# Mutating a minibinder against a Knr4/Smi1-like protein

The target was the Knr4/Smi1-like domain-containing protein from Microlunatus parietis.

Target sequence: MLEVDAREPASELQIAEVESALGFQLPEAYRSWLKATNGAEVPQDTPVPGTEGNGLFSEFEPVERLPMVRAYEGSDVIPRDYVAVNIGDGGAVAIKVRGDDIGSVWWADFDQAELLGIADGSSQEIMRRLADNWDEFLALDFED

Starting binder, a 92-residue miniprotein: SLTEAEQETNQDIATAFEYFLKLAAEKGITLDQISDFLISQFRALGETEEELDEALEGAEDRIDSLHKIFAYLMKKHPRETLKAAKEFLKNN

A model of the two together, with the target as the first chain:
């Protein structure tokens, strides 16, 4: 189970304003977590399960930073059906917000994107499923 | 004639700039401080005065000028720009 240092909880209005700006709704489990935690500090270089130690992260962004994080995807590496909720080392944790399996949690592998030569396009090939929803993701075993 | 992907990227950057300004305002950061930051970053990343003039072409007011600089930096130096912007907001 992932231990976090919580930030000031997001209000419903704050979340709704960001959803309007992004053009999609955030999945309910993640939305509920934002109302309790609104991003978090986690242990530095926390390993992402299922990435063989290649994916690491140290935080989740608060909801008000998601528009800036999404603009980081200006190279279009992550498919538009996902929203990144942090920028880690070697990739990003992202949540599916459109299409099938809305609410599923994935790792976007930026090292794989570089190897495949994806500089200005997106590819599902870099997306690795971590969990079926945010609650299941947080319950994974994050060693260290 | 922009593609759909280019239009989406431009909208993402515009939204990011809006939230950057919002977060800066919440910390009492002035437009002068934002201007100094963006111009400093533009120069620190090796961009020329000619490129700055080109980025500012067609700007209608001060906010639009800052948006254009931010957008240029996000398109050409996205990692460095996001990192610098987050640090700028933290250091206030």
């Amino acid at each position: 189970m992932l231990e976090v240092d919580a930030r000031e909880p997001a209000s419903e209005l704050q979340i709704a304003e960001v959803e309007s700006a992004l053009g999609f709704q955030l999945p309910e489990a993640y939305r509920s977590w934002l109302k309790a935690t609104n991003g978090a500090e986690v242990p530095q270089d926390t390993p992402v399960p299922g990435t063989e130690g290649n994916g690491l992260f140290s935080e989740f962004e608060p909801v008000e930073r998601l528009p800036m994080v999404r603009a980081y995807e200006g190279s279009d590496v992550i498919p538009r059906d996902y929203v990144a909720v942090n920028i880690g080392d070697g990739g990003a944790v992202a949540i599916k917000v459109r299409g099938d399996d809305i609410g599923s949690v994935w790792w976007a592998d930026f090292d794989q994107a570089e190897l495949l030569g994806i500089a200005d396009g997106s590819s599902q090939e870099i997306m690795r499923r971590l969990a079926d929803n945010w609650d299941e993701f947080l319950a994974l075993d994050f060693e260290d | 004639s922009l593609t759909e992907a280019e239009q989406e990227t431009n909208q993402d950057i515009a939204t990011a700039f809006e939230y950057f300004l919002k977060l800066a305002a919440e910390k009492g950061i002035t437009l002068d401080q934002i201007s100094d930051f963006l111009i400093s970053q533009f120069r620190a990343l090796g961009e020329t005065e000619e490129e700055l003039d080109e980025a500012l072409e067609g700007a209608e007011d001060r906010i639009d000028s800052l948006h254009k600089i931010f957008a240029y930096l996000m398109k050409k130096h996205p990692r460095e720009t996001l990192k610098a912007a987050k640090e700028f907001l933290k250091n206030n």

All the structures and binding effects described here came from computation, and none was measured.

## Tyrosine 19 to phenylalanine

Mutating the binder's tyrosine 19 to phenylalanine raised computed binding sharply. From the first helix, Tyr19 had rested against the target's Val18, Ala21 and Pro67. Phe19 kept those contacts and added the target's Glu17, while the binder's Pro78 picked up the target's Tyr72. Only a hydroxyl had been removed, which suggested that this largely nonpolar patch preferred a plain ring. The mutant became the parent sequence.

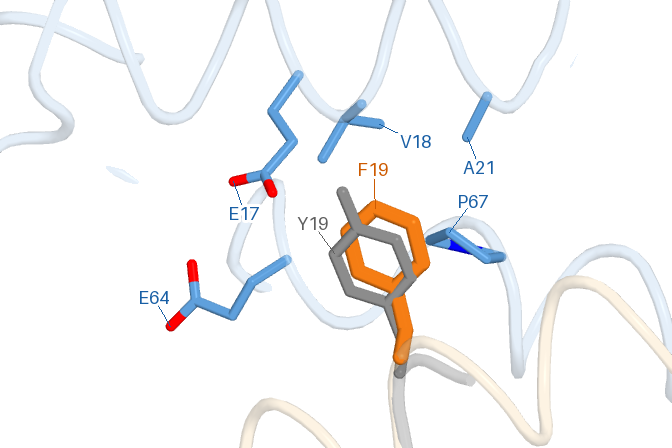
Tyrosine 19 to phenylalanine beside the target's Glu17, Val18, Ala21, Glu64 and Pro67, with the old side chain gray, the new one orange and target residues blue. Here and below, any dashes link polar atoms that lie close in one sampled model; the text goes by what most predictions agree on, which may be fewer bonds.

## Glutamate 8 to arginine

With glutamate 8 changed to arginine, the binder ranked worse than the parent sequence. Glu8, also in the first helix, had formed a salt bridge with the target's Arg80. Arg8 replaced that attraction with a pair of neighboring positive charges, the likely reason for the decline. Glu8 stayed.

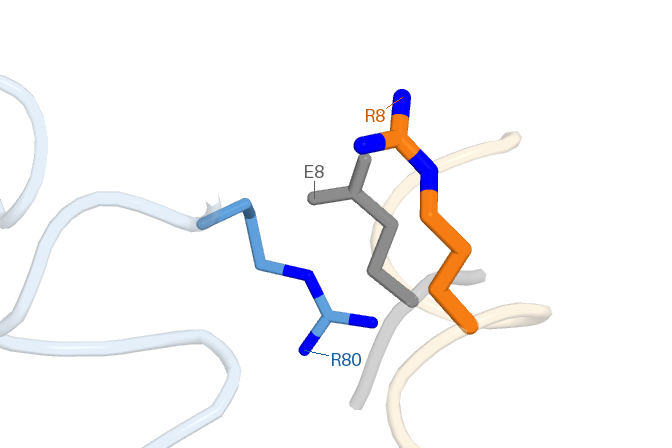
Glutamate 8 to arginine, with the target's Arg80.

## Phenylalanine 19 to isoleucine

Changing phenylalanine 19 to isoleucine made the design far less likely to bind, by the model. No reliable docked arrangement emerged, so there were no new contacts to read. Isoleucine is hydrophobic but short and branched, and probably could not cover the target's Val18, Ala21 and Pro67 as the flat ring had.

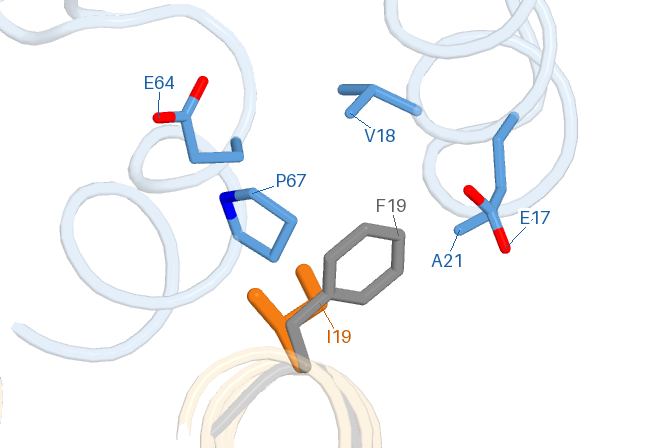
Phenylalanine 19 to isoleucine, overlaid on the parent's pose, near the target's Glu17, Val18, Ala21 and Pro67.

## Phenylalanine 19 to arginine

The phenylalanine 19 to arginine mutant ranked far worse, and the model could not place it on the target with any certainty. Arginine has ample reach, but its charged tip is costly to bury and presumably suited the nonpolar patch poorly. Phe19 remained.

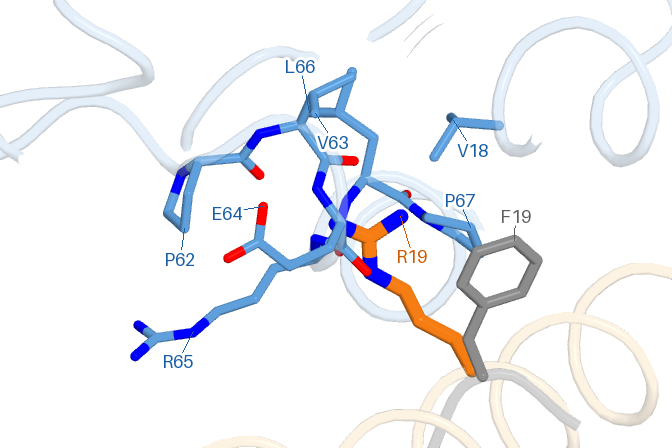
Phenylalanine 19 to arginine, superimposed on the parent's pose, with target residues including Val18, Glu64, Arg65 and Pro67.

## Glutamate 8 to arginine and phenylalanine 20 to tyrosine

Computed binding went down when glutamate 8 to arginine was combined with phenylalanine 20 to tyrosine. Arg8 again lay near the like charge of the target's Arg80, while Tyr20 touched the target's Met68 as Phe20 had. Among other shifts, the binder's Lys22 lost its salt bridge to the target's Glu17. Arg8 had already been unfavorable alone, so the tyrosine's own effect was unclear. Neither mutation was kept.

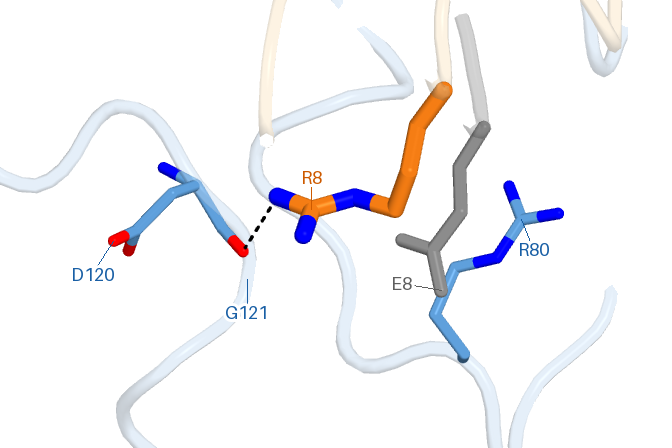
Glutamate 8 to arginine in the double mutant, with the target's Arg80, Asp120 and Gly121.

## Isoleucine 13 to asparagine

The isoleucine 13 to asparagine mutant was predicted to bind more weakly. Both side chains only grazed the target's Ala71, so the contacts did not explain the result. Asparagine is a poor helix former and may have unsettled the binder's first helix. Ile13 was retained.

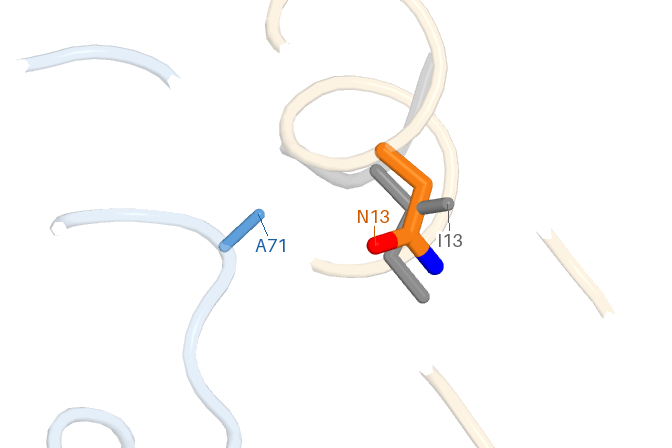
Isoleucine 13 to asparagine, beside the target's Ala71.

## Alanine 16 to tyrosine and lysine 22 to tyrosine

Together, alanine 16 to tyrosine and lysine 22 to tyrosine sent computed binding steeply down, leaving no trustworthy pose. In the parent sequence, Ala16 sat against the target's Met68 and Lys22 paired with the target's Glu17. A bulky ring may not have fitted where the alanine had, and Tyr22 could not supply the positive charge, but the two effects could not be separated. Both mutations were dropped.

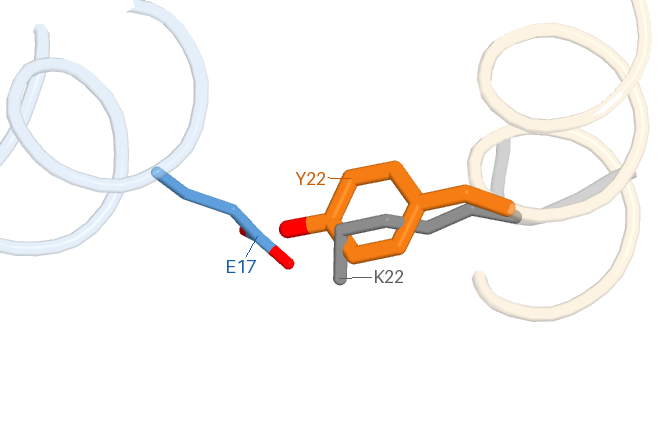
Lysine 22 to tyrosine, laid onto the parent's pose, with the target's Glu17.

## Leucine 23 to glutamate

Replacing leucine 23 with glutamate gave a design that ranked better. Leu23, in the first helix, had leaned its nonpolar side chain on the target's Glu64. Glu23 formed a salt bridge with the neighboring target residue, Arg65, and the binder's Lys86 no longer sat close to that arginine. These gains apparently outweighed having Glu64's negative charge nearby. This mutant became the parent sequence.

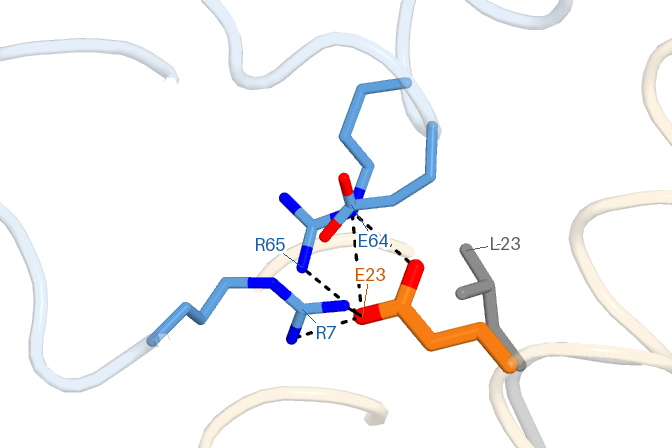
Leucine 23 to glutamate, with the target's Arg7, Glu64 and Arg65.

## Phenylalanine 19 to methionine

Mutating phenylalanine 19 to methionine produced a large fall in computed binding. Met19 still reached the target's Ala21 and Pro67 but lost Glu17 and Val18. A slender, flexible chain seemed unable to fill the site as the broad ring did, despite being hydrophobic. The parent sequence kept Phe19.

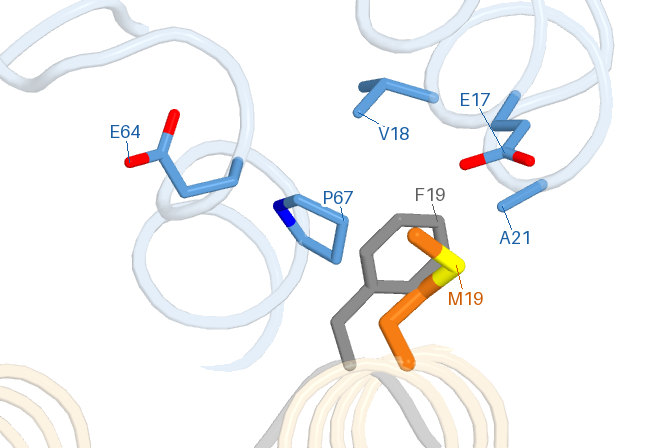
Phenylalanine 19 to methionine, among the target's Glu17, Val18, Ala21, Glu64 and Pro67.

## Threonine 15 to alanine

By the model, threonine 15 to alanine left the binder less likely to bind. One helical turn from Phe19, Thr15 had lain against the target's Ala21 and Pro67, which the smaller Ala15 hardly reached. A new salt bridge from the binder's Asp12 to the target's Arg70 apparently did not make up for the lost packing, and Thr15 stayed.

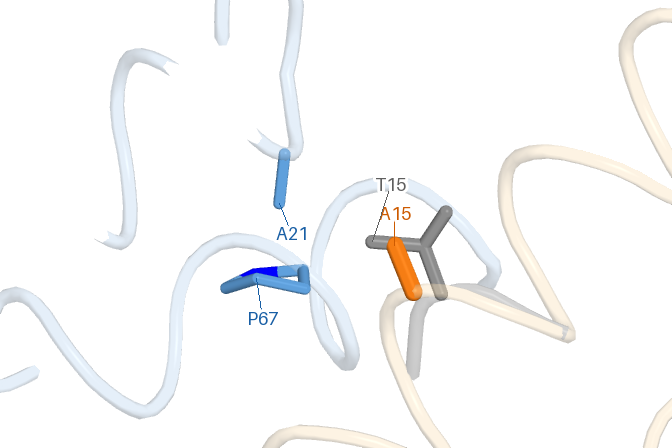
Threonine 15 to alanine, with the target's Ala21 and Pro67.

## Glutamate 8 to methionine and leucine 82 to alanine

The mutant carrying glutamate 8 to methionine and leucine 82 to alanine ranked about level with the parent sequence. Met8 traded the salt bridge with the target's Arg80 for simple packing. In the fifth helix, Ala82 still touched the target's Met68 and Tyr72, and the binder's Phe70 and Met74 also settled against Met68. Either both mutations were tolerated or their effects canceled, and neither was carried forward.

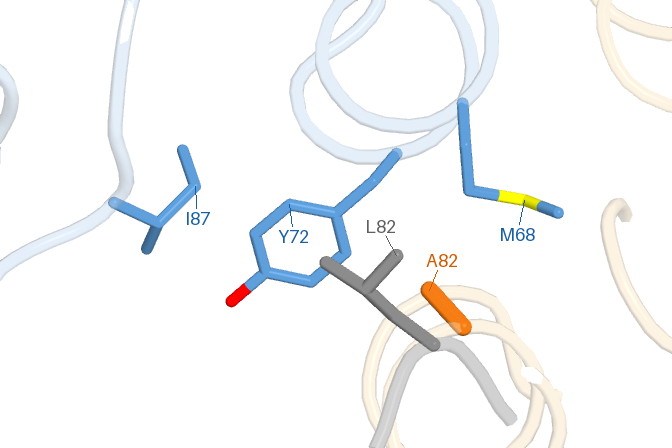
Leucine 82 to alanine, with the target's Met68, Tyr72 and Ile87.

## Proline 78 to valine

Proline 78 to valine lowered computed binding. Pro78, early in the fifth helix, had contacted the target's Tyr72 and Glu73, whereas Val78 held only Tyr72. The binder's Phe19 also slipped away from the target's Glu17. Proline's rigid ring may have helped set the start of this helix against the target, and it was retained.

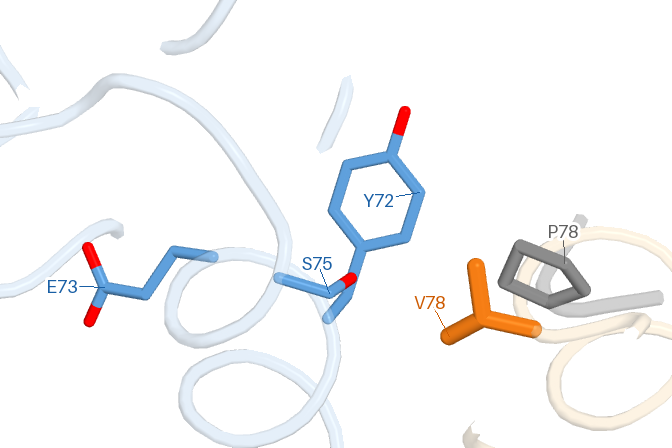
Proline 78 to valine, near the target's Tyr72, Glu73 and Ser75.

## Glutamate 8 to glutamine and methionine 74 to phenylalanine

With glutamate 8 changed to glutamine and methionine 74 to phenylalanine, the binder was predicted to bind more tightly. Gln8 lay against the target's Arg80 without the former salt bridge. In the fourth helix, Met74 had contacted the target's Ala71, and Phe74 extended that contact to Met68, although the binder's Thr15 lost touch with the target's Ala21. Broader hydrophobic coverage was a plausible explanation, but neither mutation was tested alone. Both entered the parent sequence.

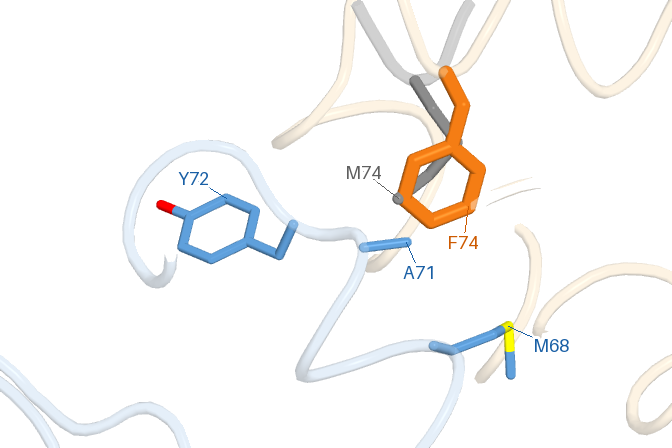
Methionine 74 to phenylalanine, with the target's Met68, Ala71 and Tyr72.

## Phenylalanine 19 to tyrosine

Reverting phenylalanine 19 to tyrosine made the design rank worse. Tyr19 kept the target's Val18, Ala21 and Pro67, touched Glu64, and exchanged packing against Glu17 for a hydrogen bond to its backbone. That bond presumably did not repay the cost of taking the hydroxyl out of water. Phe19 stayed.

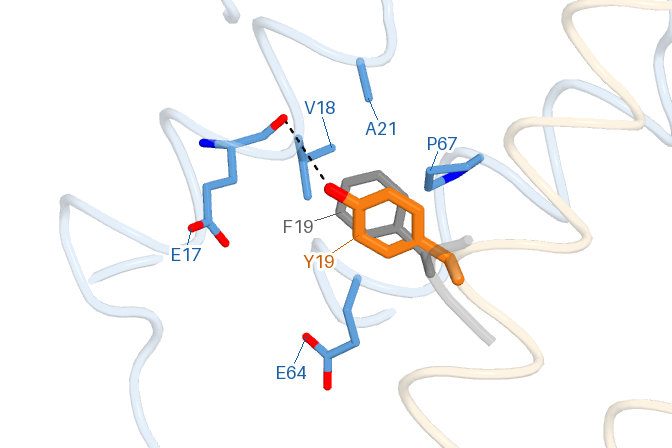
Phenylalanine 19 to tyrosine, with the target's Glu17, Val18, Ala21, Glu64 and Pro67.

## Arginine 79 to lysine

Computed binding was essentially unchanged by arginine 79 to lysine. Arg79, in the fifth helix, had both rested on the target's Tyr72 and hydrogen bonded to it. Lys79 kept only the packing, suggesting that the hydrogen bond contributed little. The parent sequence kept its arginine.

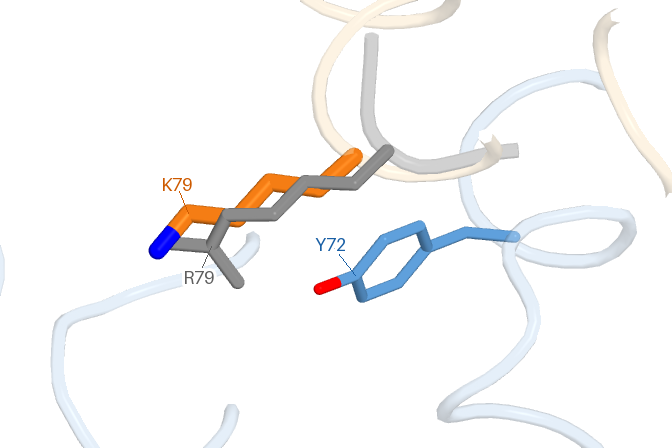
Arginine 79 to lysine, beside the target's Tyr72.

## Phenylalanine 70 to isoleucine

The phenylalanine 70 to isoleucine mutant ranked much the same as the parent sequence. From the fourth helix, Phe70 had only brushed the target's Met68, and Ile70 made no consistent contact with the target, so there was probably little to lose. The binder's Thr15 regained the target's Ala21, but the mutation was not adopted.

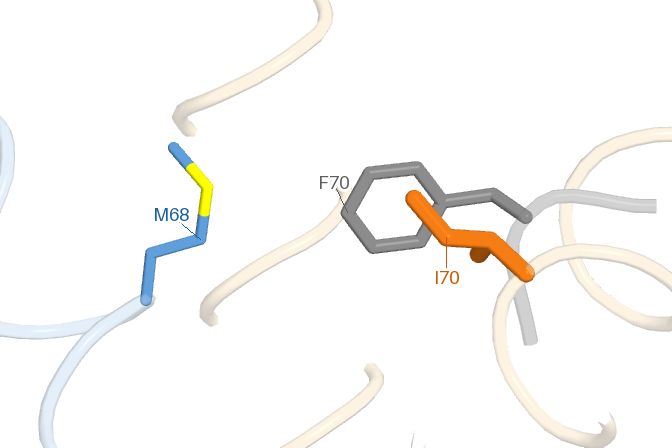
Phenylalanine 70 to isoleucine, with the target's Met68.

## Phenylalanine 19 to lysine

Phenylalanine 19 to lysine left the design far less likely to bind, by the model, which found no dependable binding mode. Like arginine, lysine put a flexible, charged chain where a ring had covered the target's Val18, Ala21 and Pro67. The acidic target residues nearby, Glu17 and Glu64, apparently did not compensate, and the mutation was discarded.

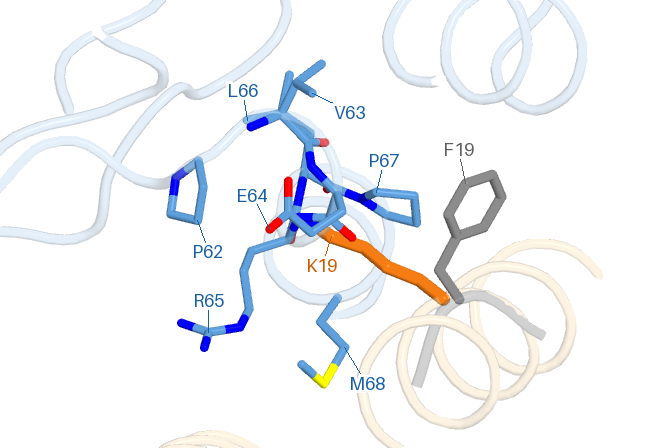
Phenylalanine 19 to lysine, overlaid on the parent's pose, along the target's Pro62 to Met68.

## Aspartate 12 to leucine

Changing aspartate 12 to leucine weakened predicted binding. Asp12, in the first helix, had touched the target's Ala71 and formed a salt bridge with its Arg80, despite lying near its Asp76. Leu12 lay against Arg70 and Ala71 but could not pair with a charge, and the binder's Gln8 hydrogen bonded to Arg80 instead. With position 8 already neutral, this salt bridge may have been hard to spare. Asp12 remained.

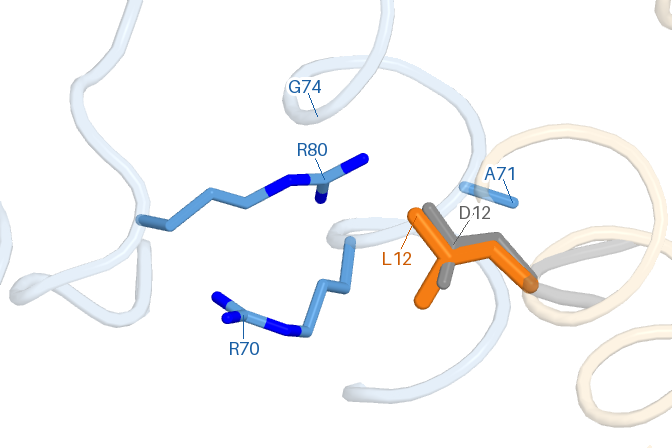
Aspartate 12 to leucine, with the target's Arg70, Ala71, Gly74 and Arg80.

## Alanine 85 to tyrosine

Computed binding went up with alanine 85 to tyrosine. From the fifth helix, Ala85 had scarcely reached the target's Met68, whereas Tyr85 lay firmly against it. The binder's Phe20 also closed onto Met68, while its Arg79 stopped resting on the target's Tyr72. The ring probably filled spare room beside the methionine, whose side chain packs well with aromatics. The mutation was kept.

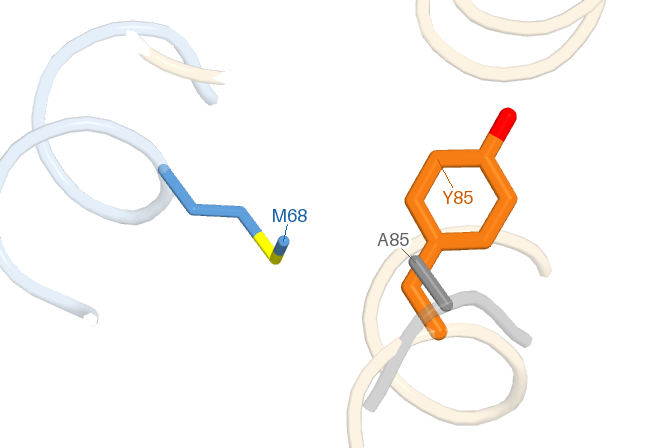
Alanine 85 to tyrosine, with the target's Met68.

## The resulting complex

The best design carried glutamate 8 to glutamine, tyrosine 19 to phenylalanine, leucine 23 to glutamate, methionine 74 to phenylalanine and alanine 85 to tyrosine. It ranked far better than the starting binder, and its interface was predicted with confidence.

Final sequence: SLTEAEQQTNQDIATAFEFFLKEAAEKGITLDQISDFLISQFRALGETEEELDEALEGAEDRIDSLHKIFAYLFKKHPRETLKAYKEFLKNN

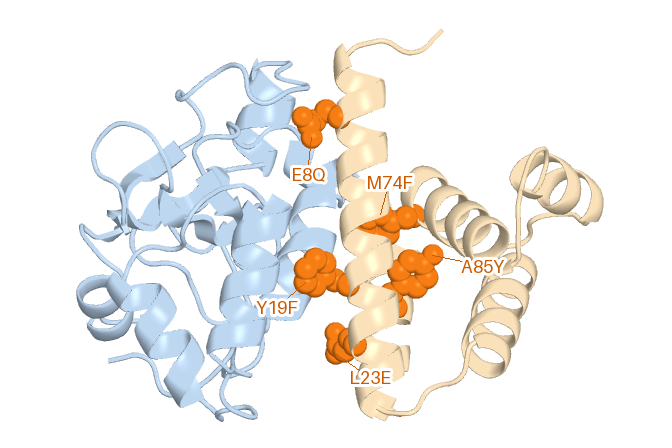
The whole final complex, with the target pale blue, the binder pale orange and the side chains that differ from the start as orange spheres.

## What this target wants from a binder

Above all, the predictions favored phenylalanine at binder position 19, covering the target's Glu17, Val18, Ala21 and Pro67. Tyrosine ranked lower, and isoleucine, methionine, arginine and lysine ranked far lower. Beside it, threonine at binder position 15 did better than alanine.

They also favored enclosing the target's Met68, Ala71 and Tyr72 with nonpolar and aromatic side chains, supplied by the binder's Ala16, Phe20, Phe74, Pro78, Leu82 and Tyr85. Tyr85 and Pro78 had support from single mutations, while Phe74 helped, if at all, as part of a pair. Binder positions 70 and 79 tolerated conservative changes.

Around these patches, the model preferred complementary charges, with the binder's Asp12 facing the target's Arg80 and its Glu23 facing Arg65. The binder's Lys22, Lys86 and Lys90 also paired with the target's Glu17, Glu59 and Glu61, and Glu41, respectively, though none was tested alone. A neutral residue appeared acceptable at binder position 8. The predictions argued against arginine there, against asparagine at 13 and leucine at 12, and against placing tyrosines at both 16 and 22.